Biochemist: A phenylalanine sits on a strand of our target, UDP-glucose 6-dehydrogenase from Corynebacterium variabile, with arginines nearby. A helical minibinder of 64 residues is modelled against that site.

Target: MLGHPVTVLGAAFKPGSDDVRDSPALSVAEALRADGARVMVYDPVAVENARRVFPELHYASTLEGALEGAEALVVATDWREFREMDPIASRRRVARPLVFDGRNCLPTDDWAAAGWDVRRIPQRPS

Starting binder: SPAELLRLARRARNAEEVELPYAALQALERFSGRNFREYFRILEEMIEEAERREEEEEEEEEEQ

Folding the sequences together gives this model.
């Protein structure tokens, strides 16, 4: 139905688990795929383990390849590689500069200055 | 599916762990154009409850 290319950044979950139900990142990727998105997953460490458990997801071998043509990014694991991404260079690879920061880990001002629509959960007043 | 995201959120042990399924639901809403208002309300309630629990635990530790 949707067919929109969405890239999920992260697959790693809690250490020591072979149970993919415990990986929030992969659960999110599968939920998006099941709803019709064309999901690409990238993780600096866990791709081979993820592929064995969720072989129907698509996996990128490089961050740059994962970004190509994406209409949205979802940050699912707070890897340092993702926190240190260059938003200017990344914007040139994606089809739309839209990111849902599920770990609240991106430097929001830097990404916004580079032209990204950065979405995160609304902050609660306290 | 939205239901799967809700199930993921129910396993959360703190407010931070609800944030990822919330972000995923925002993505679903953007691409589908469908209204997930009730799902967002449920997730927001989960976050508030988790934050209350965390505050109560901190107060108990300070008093002991």
């Amino acid at each position: 139905m949707l067919g929109h290319p969405v890239t999920v950044l992260g697959a790693a979950f809690k250490p020591g688990s072979d149970d993919v139900r415990d990986s929030p990142a992969l659960s999110v990727a599968e939920a998006l795929r099941a709803d019709g998105a064309r999901v690409m997953v990238y993780d600096p460490v866990a791709v081979e383990n993820a592929r064995r458990v969720f072989p129907e997801l698509h996996y990128a071998s490089t961050l740059e390849g994962a970004l190509e043509g994406a209409e949205a990014l979802v940050v699912a694991t707070d890897w340092r590689e993702f926190r240190e991404m260059d938003p200017i260079a990344s914007r040139r690879r994606v089809a739309r500069p839209l990111v849902f920061d599920g770990r609240n880990c991106l430097p929001t001002d830097d990404w916004a200055a580079a032209g990204w629509d950065v979405r995160r959960i609304p902050q609660r007043p306290s | 599916s939205p239901a799967e995201l809700l199930r993921l959120a129910r396993r959360a042990r703190n407010a931070e762990e609800v944030e990822l399924p919330y972000a995923a639901l925002q993505a679903l809403e953007r691409f589908s154009g469908r209204n997930f208002r009730e799902y967002f309300r449920i997730l927001e309630e989960m976050i508030e409850e988790a934050e209350r629990r965390e505050e109560e635990e901190e107060e108990e530790e300070e008093e002991q």

Structural biologist: That is the target's Phe100, which faces the binder's second helix. Every structure and binding effect here is computed, not measured. Substitutions are always in the binder, and the residues they contact are the target's.

Biochemist: What about leucine in place of Ala23, lysine in place of Phe31 and aspartate in place of Glu51?

Structural biologist: Ala23 grazes target residues 100 to 102, Phe31 rests against His4, Val6, Glu71 and Ala72, and Glu51 has no lasting partner. The mutant is predicted to impair binding severely, with no reliable placement. Crowding at 23 or charge in a partly nonpolar patch could be responsible.

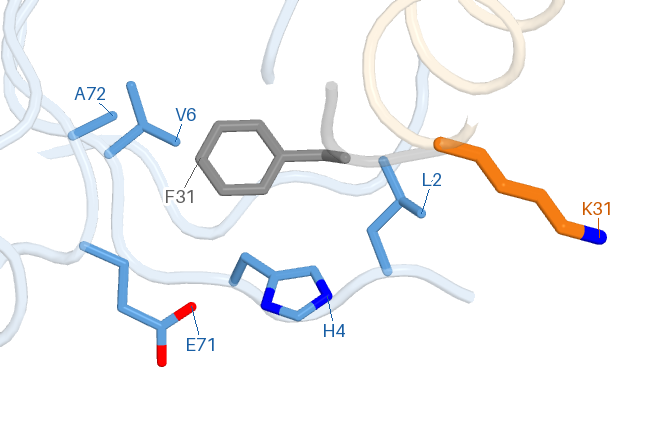
Lysine in place of Phe31, overlaid on the earlier pose near target His4, Val6 and Ala72, with the old side chain gray, the new orange and target residues blue. Throughout, dashed lines are the polar contacts of just the one model drawn; the text goes by what most predictions agree on, which may be fewer bonds.

Biochemist: And isoleucine in place of Leu20, lysine in place of Arg30 and aspartate in place of Glu48?

Structural biologist: Leu20 nestles among Pro24, Val28, Ala76 and Gly102. Arg30 lies on Leu98 and Phe100, near the like charges of Arg96 and Arg119, while Glu48 brushes Arg124. Conservative as they look, these substitutions are predicted to impair binding greatly. No convincing complex emerges, and the contacts don't explain why.

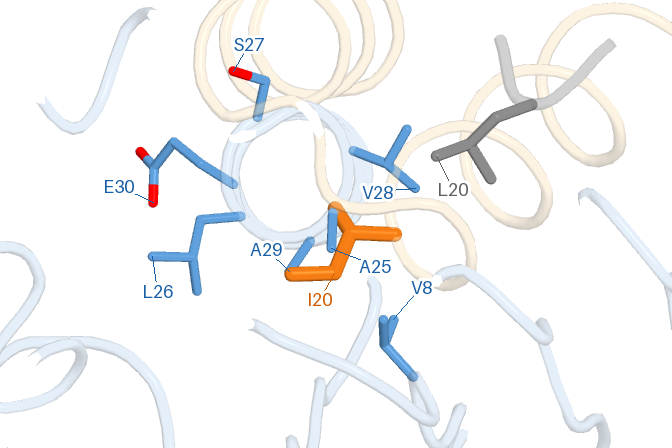
Isoleucine in place of Leu20, overlaid on the earlier pose near target Ala25 and Val28.

Biochemist: Serine in place of Pro2, leucine in place of Tyr22 and phenylalanine in place of Glu48?

Structural biologist: Pro2 and Glu48 only skim Asp35 and Arg124, respectively, whereas Tyr22 covers Ile121 and Pro122. Again the mutant is predicted to impair binding badly, and its position is uncertain. That target loop may need the broad tyrosine ring.

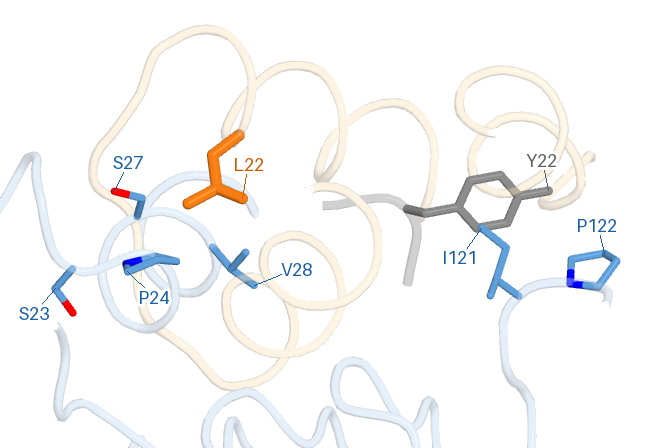
Leucine in place of Tyr22, overlaid on the earlier pose with target Ile121 and Pro122.

Biochemist: How about glutamate in place of Arg11, valine in place of Arg30 and leucine in place of Phe31?

Structural biologist: Arg11 just reaches Asp22, Arg30 faces the target's arginines, and Phe31 occupies the patch around Val6. Predicted binding is essentially unchanged, so the starting design remains the running best. Glu11 has no regular partner, Val30 touches Phe100, Leu31 touches Met1 and His4, and binder Arg34 gains a salt bridge to Asp35. Relieved repulsion may offset lost packing.

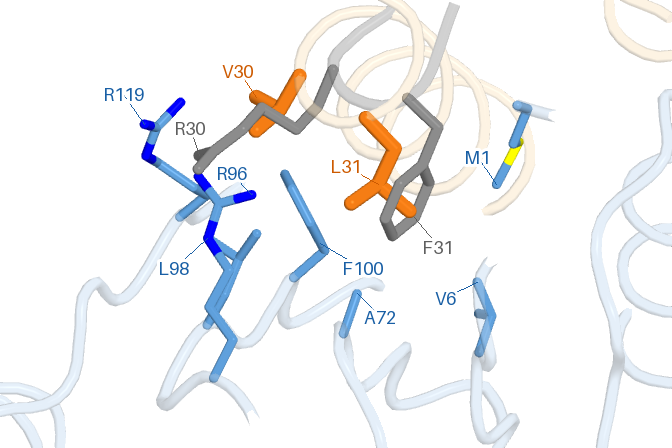
Leucine in place of Phe31 and valine in place of Arg30, with target Met1, Val6 and Phe100.

Biochemist: Threonine in place of Leu20, serine in place of Ala24 and aspartate in place of Glu48?

Structural biologist: Leu20 and Ala24 both lean on Val28, and Glu48 is marginal, by Arg124. This combination is predicted to impair binding sharply and leaves no dependable pose. Hydroxyl groups probably suit that nonpolar surface poorly.

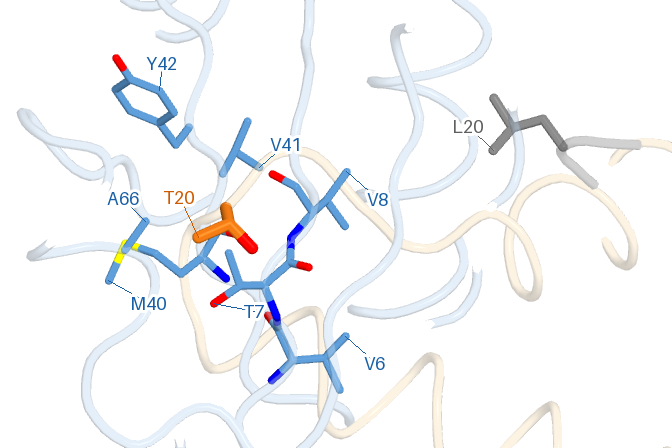
Threonine in place of Leu20, overlaid on the earlier pose with target Val6, Thr7 and Val8.

Biochemist: Next, arginine in place of Glu19, valine in place of Leu20 and glutamate in place of Arg30?

Structural biologist: Glu19 touches Ile121, Leu20 sits between Pro24, Val28 and Ala76, and Arg30 lies near Arg96 and Arg119. The mutant is predicted to improve binding greatly and becomes the running best. Arg19 keeps Ile121, adds Gln123 and hydrogen-bonds to the Pro122 backbone. Val20 holds the same hollow, trading Gly102 for Arg103, and Glu30 forms salt bridges with Arg96 and Arg119. Turning repulsion into attraction plausibly helps, though all three substitutions could contribute.

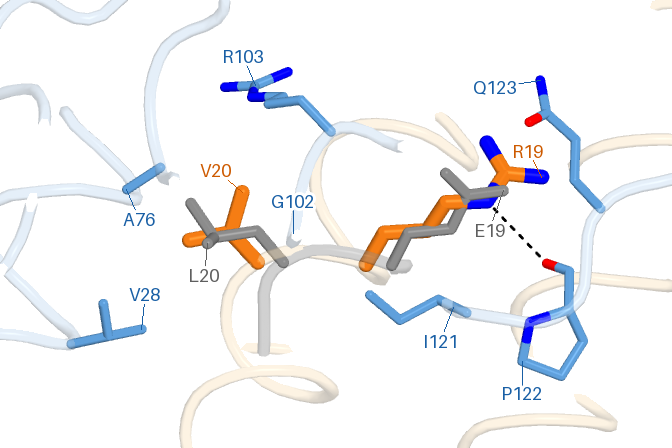
Valine in place of Leu20 and arginine in place of Glu19, with target Val28, Ala76 and Pro122.

Biochemist: From there, glutamate in place of Arg13, alanine in place of Glu30 and tyrosine in place of Glu55?

Structural biologist: Arg13 grazes Phe13, Glu30 pairs with Arg96 and Arg119, and Glu55 with Arg124. The changes are predicted to impair binding. Ala30 scarcely reaches Leu98 and Phe100, the other new residues find no stable partner, and binder Arg11 loses a salt bridge to Asp22. The missing charge pairs are a likely cost.

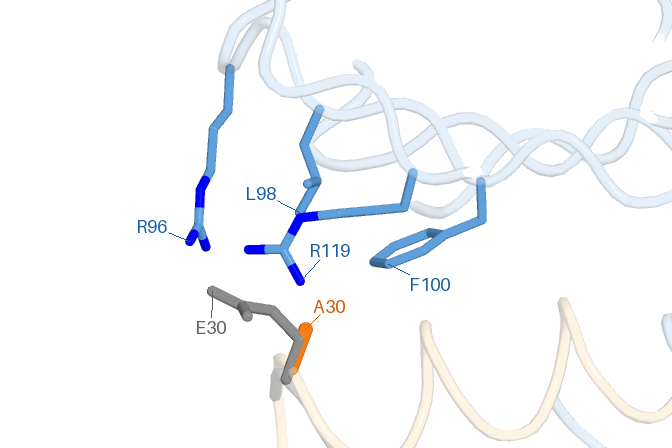
Alanine in place of Glu30, with target Arg96, Phe100 and Arg119.

Biochemist: Glutamine in place of Leu8, serine in place of Ala23 and tyrosine in place of Glu30?

Structural biologist: Leu8 lies against Ser27 and Val28, Ala23 against Phe100, and Glu30 bridges the arginines. This mutant, too, is predicted to impair binding. Gln8 keeps only Ser27, Ser23 hydrogen-bonds to the Gly102 backbone, and Tyr30 retains packing without salt bridges. Binder Arg19 also loses its hydrogen bond, so the new one apparently cannot cover the losses.

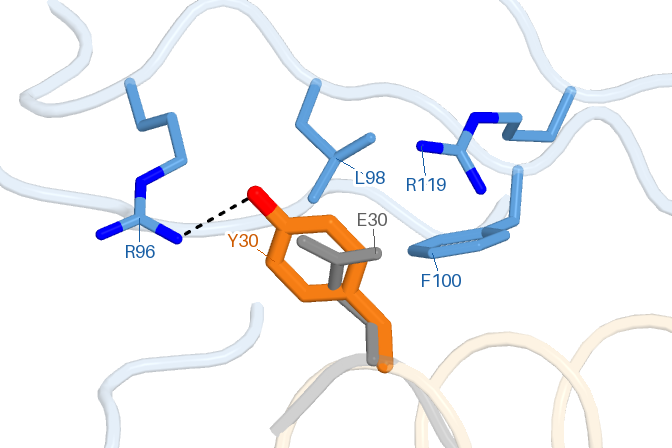
Tyrosine in place of Glu30, with target Arg96, Leu98 and Phe100.

Biochemist: What of arginine in place of Ala24, lysine in place of Gln26 and glutamine in place of Glu44?

Structural biologist: Ala24 fits against Val28 and Leu32. Gln26 touches Phe100 and hydrogen-bonds to the Arg120 backbone, and Glu44 meets Pro122. Together they are predicted to impair binding severely, with no trustworthy arrangement. A long, charged side chain probably fits badly in the alanine's nonpolar space.

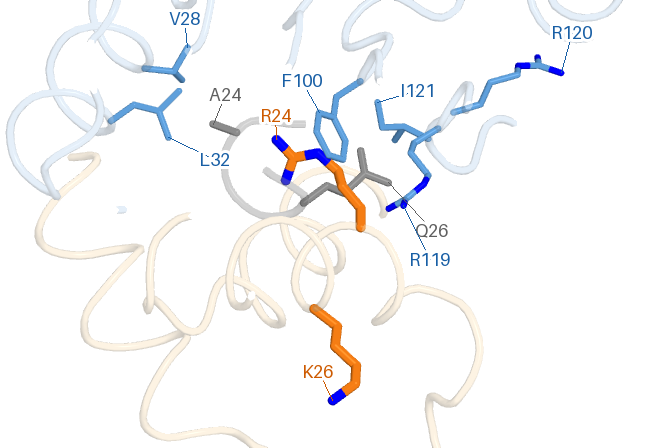
Arginine in place of Ala24 and lysine in place of Gln26, overlaid on the earlier pose with target Val28, Leu32 and Phe100.

Biochemist: Tyrosine in place of Glu16, alanine in place of Val20 and isoleucine in place of Glu30?

Structural biologist: Glu16 pairs with Arg103, Val20 fills the hollow by Ala76, and Glu30 pairs with Arg96 and Arg119. The set is predicted to impair binding. Tyr16 hydrogen-bonds to Asp78 and, through its backbone, to Arg103, but Ala20 keeps only Pro24 and Val28, and Ile30 only Phe100. An underfilled hollow and lost salt bridges may outweigh the gains.

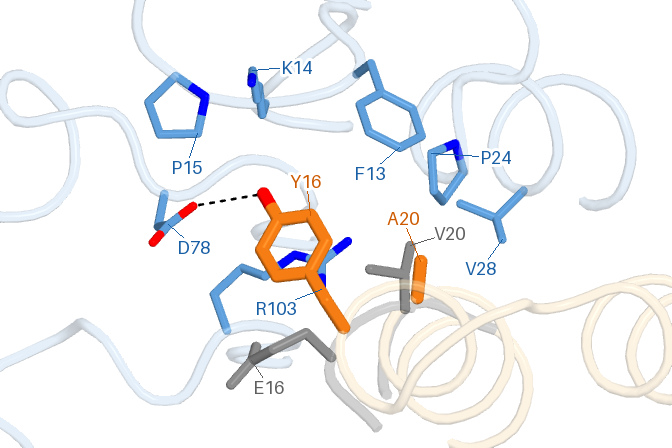
Alanine in place of Val20 and tyrosine in place of Glu16, with target Pro24, Asp78 and Arg103.

Biochemist: Aspartate in place of Glu16, leucine in place of Ala27 and arginine in place of Glu30?

Structural biologist: Both glutamates hold those same salt bridges, and Ala27 touches only Phe100. The mutant is predicted to improve binding and is the new running best. Asp16 merely brushes Gly102 and Arg103, while Arg30 faces like charges again but pairs with Asp117. Leu27 reaches Met1, Val6 and Ala72 as well as Phe100. Filling that nonpolar space seems the likeliest gain, and glutamate at 30 is evidently not essential.

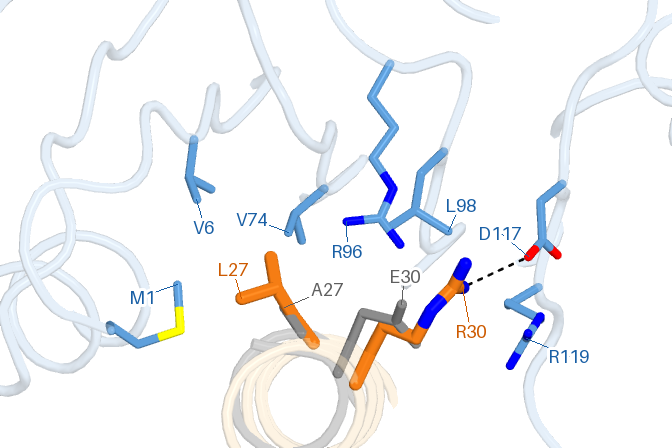
Arginine in place of Glu30 and leucine in place of Ala27, with target Met1, Val6 and Asp117.

Biochemist: Then glutamate in place of Arg19, glutamate in place of Leu27 and methionine in place of Leu28?

Structural biologist: Arg19 grips the Ile121 to Gln123 loop, Leu27 fills the space by Val6, and Leu28 contacts Met1, Leu32 and Asp35. These are predicted to impair binding heavily, and no credible complex forms. Burying a carboxylate at 27 is my main suspect.

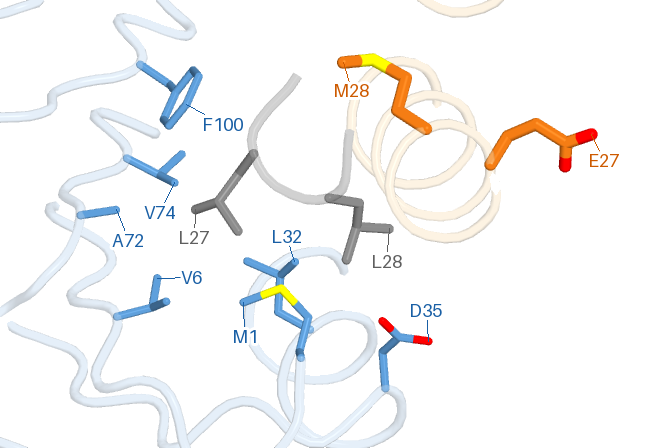
Glutamate in place of Leu27 and methionine in place of Leu28, overlaid on the earlier pose with target Val6, Leu32 and Phe100.

Biochemist: Lysine in place of Leu5, tyrosine in place of Glu44 and aspartate in place of Glu51?

Structural biologist: Leu5 skims Val28 and Ala31, Glu44 touches Pro122, and Glu51 lies along Arg124, hydrogen-bonding to its backbone. The mutant is predicted to impair binding drastically and cannot be placed reliably. Aspartate may fall short of that bond, but such peripheral contacts hardly explain so large an effect.

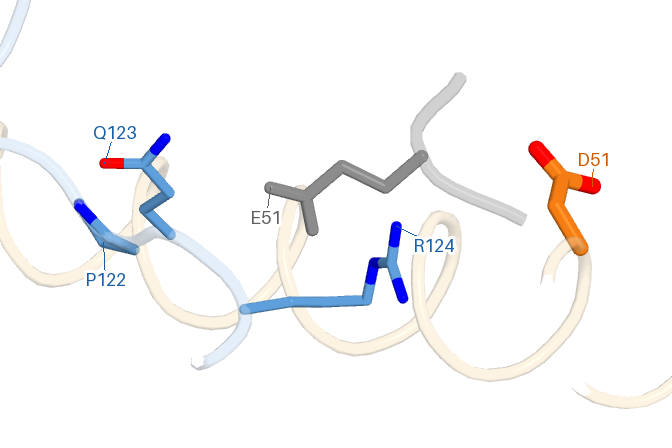
Aspartate in place of Glu51, overlaid on the earlier pose with target Gln123 and Arg124.

Biochemist: Arginine in place of Val20, leucine in place of Ala23 and glutamine in place of Phe31?

Structural biologist: Val20 sits in its hollow, Ala23 against Phe100, and Phe31 among Met1, His4, Glu71, Ala72 and Leu98. The trio is predicted to impair binding profoundly, leaving the pose unresolved. Crowding at 20 and 23 and lost ring packing are all plausible causes.

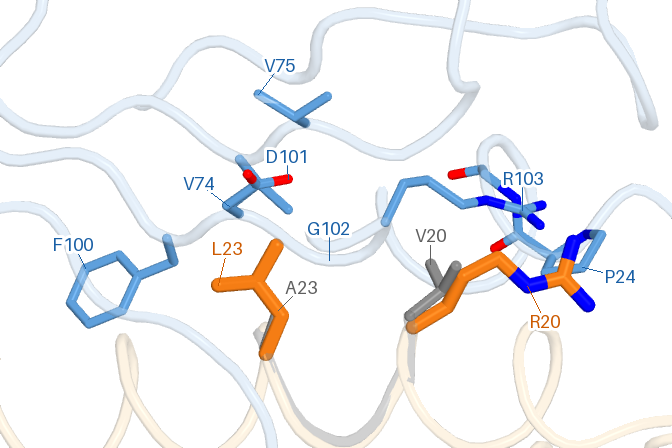
Arginine in place of Val20 and leucine in place of Ala23, overlaid on the earlier pose with target Pro24, Phe100 and Gly102.

Biochemist: How about arginine in place of Glu4, leucine in place of Gln26 and glutamate in place of Arg30?

Structural biologist: Glu4 grazes Ala31, Gln26 meets Phe100 and the Arg120 backbone, and Arg30 pairs with Asp117 amid like charges. This mutant is predicted to improve binding and takes over as the running best. Arg4 settles against Ala31, Leu26 keeps Phe100 without the hydrogen bond, and Glu30 regains Arg96 and Arg119. Binder Ala23 switches from Phe100 to Ile121. Matched charges and a nonpolar neighbor for Phe100 may both help.

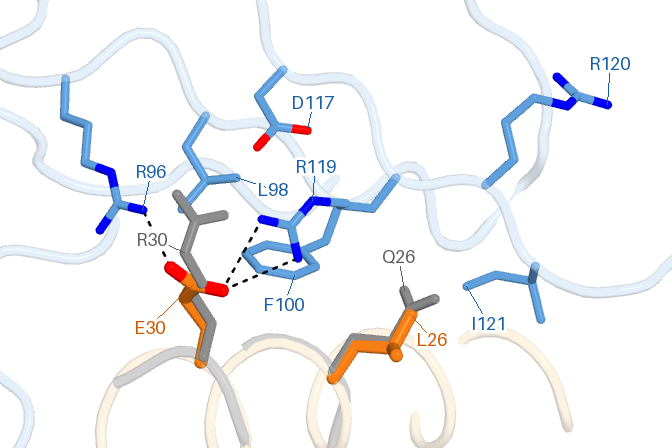
Glutamate in place of Arg30 and leucine in place of Gln26, with target Arg96, Phe100 and Arg119.

Biochemist: Threonine in place of Arg11, aspartate in place of Glu17 and alanine in place of Pro21?

Structural biologist: Arg11 forms a salt bridge with Asp22, Glu17 touches Pro24, and Pro21 touches Val28. The substitutions are predicted to impair binding. Asp17 keeps Pro24 and pairs with Arg103, but Thr11 has no consistent partner, Ala21 hardly reaches Val28, and binder Glu51 loses its hydrogen bond. These scattered losses probably add up.

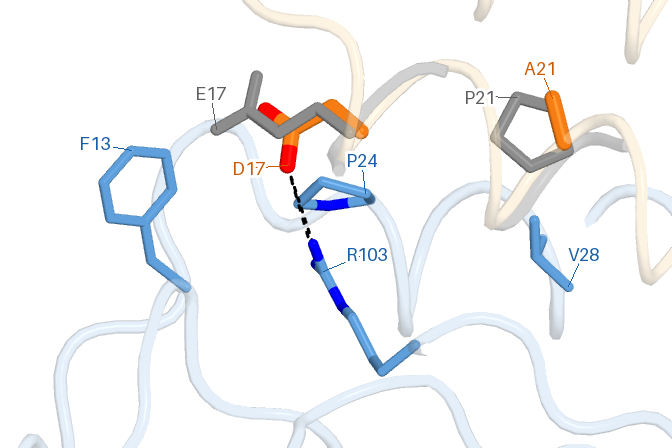
Aspartate in place of Glu17 and alanine in place of Pro21, with target Pro24, Val28 and Arg103.

Biochemist: Histidine in place of Tyr22, alanine in place of Phe31 and leucine in place of Ile47?

Structural biologist: Tyr22 covers Ile121 and Pro122, which Ile47 only brushes, and Phe31 spans the patch from Met1 to Leu98. The mutant is predicted to impair binding strongly. His22 keeps only Ile121, Ala31 only Met1, and Leu47 stays marginal, while binder Arg19 loses its bond to Pro122. Shrinking both aromatic residues probably sacrifices too much packing.

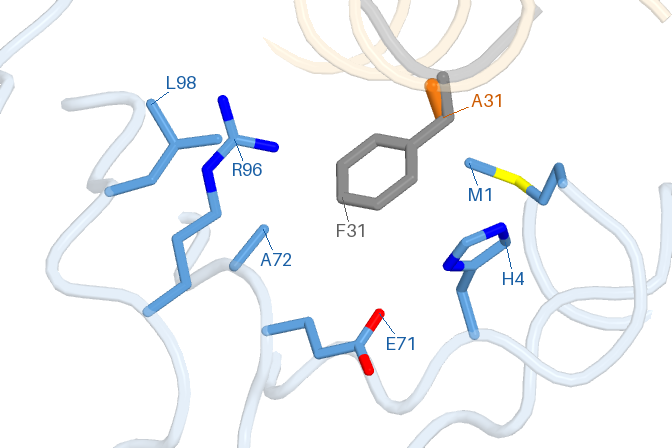
Alanine in place of Phe31, with target Met1, His4 and Leu98.

Biochemist: Which design comes out best overall?

Structural biologist: The one carrying Arg4, Asp16, Arg19, Val20, Leu26, Leu27 and Glu30. It is predicted to improve binding greatly over the start, with a confidently modelled interface.

Final binder: SPARLLRLARRARNADEVRVPYAALLLLEEFSGRNFREYFRILEEMIEEAERREEEEEEEEEEQ

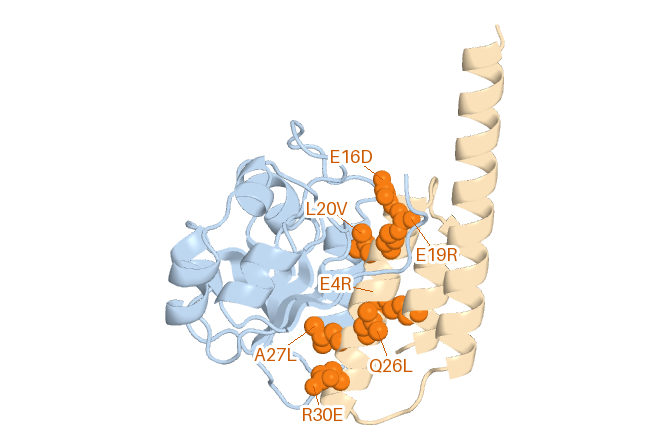
The whole final complex, with the target pale blue, the binder pale orange and side chains that differ from the start as orange spheres.

Biochemist: So what does this target want from a binder?

Structural biologist: No substitution appears alone, so each preference is an inference. The predictions favor a nonpolar face on the second helix: valine at 20 by target Val28 and Ala76, alanines at 23 and 24, leucines at 26 and 27 around target Phe100, and phenylalanine at 31, where leucine may be tolerated. Tyr22 and Arg19 suit the target's Pro122 loop.

Around that core, they favor glutamate at 30 for target Arg96 and Arg119, though arginine is workable, along with Arg11 for target Asp22 and glutamates at 51 and 55 for target Arg124. They disfavor charged or polar groups at 20, 24, 27 and 31, bulk at 23 and 24, smaller side chains at 22, and alanine at 20 or 31.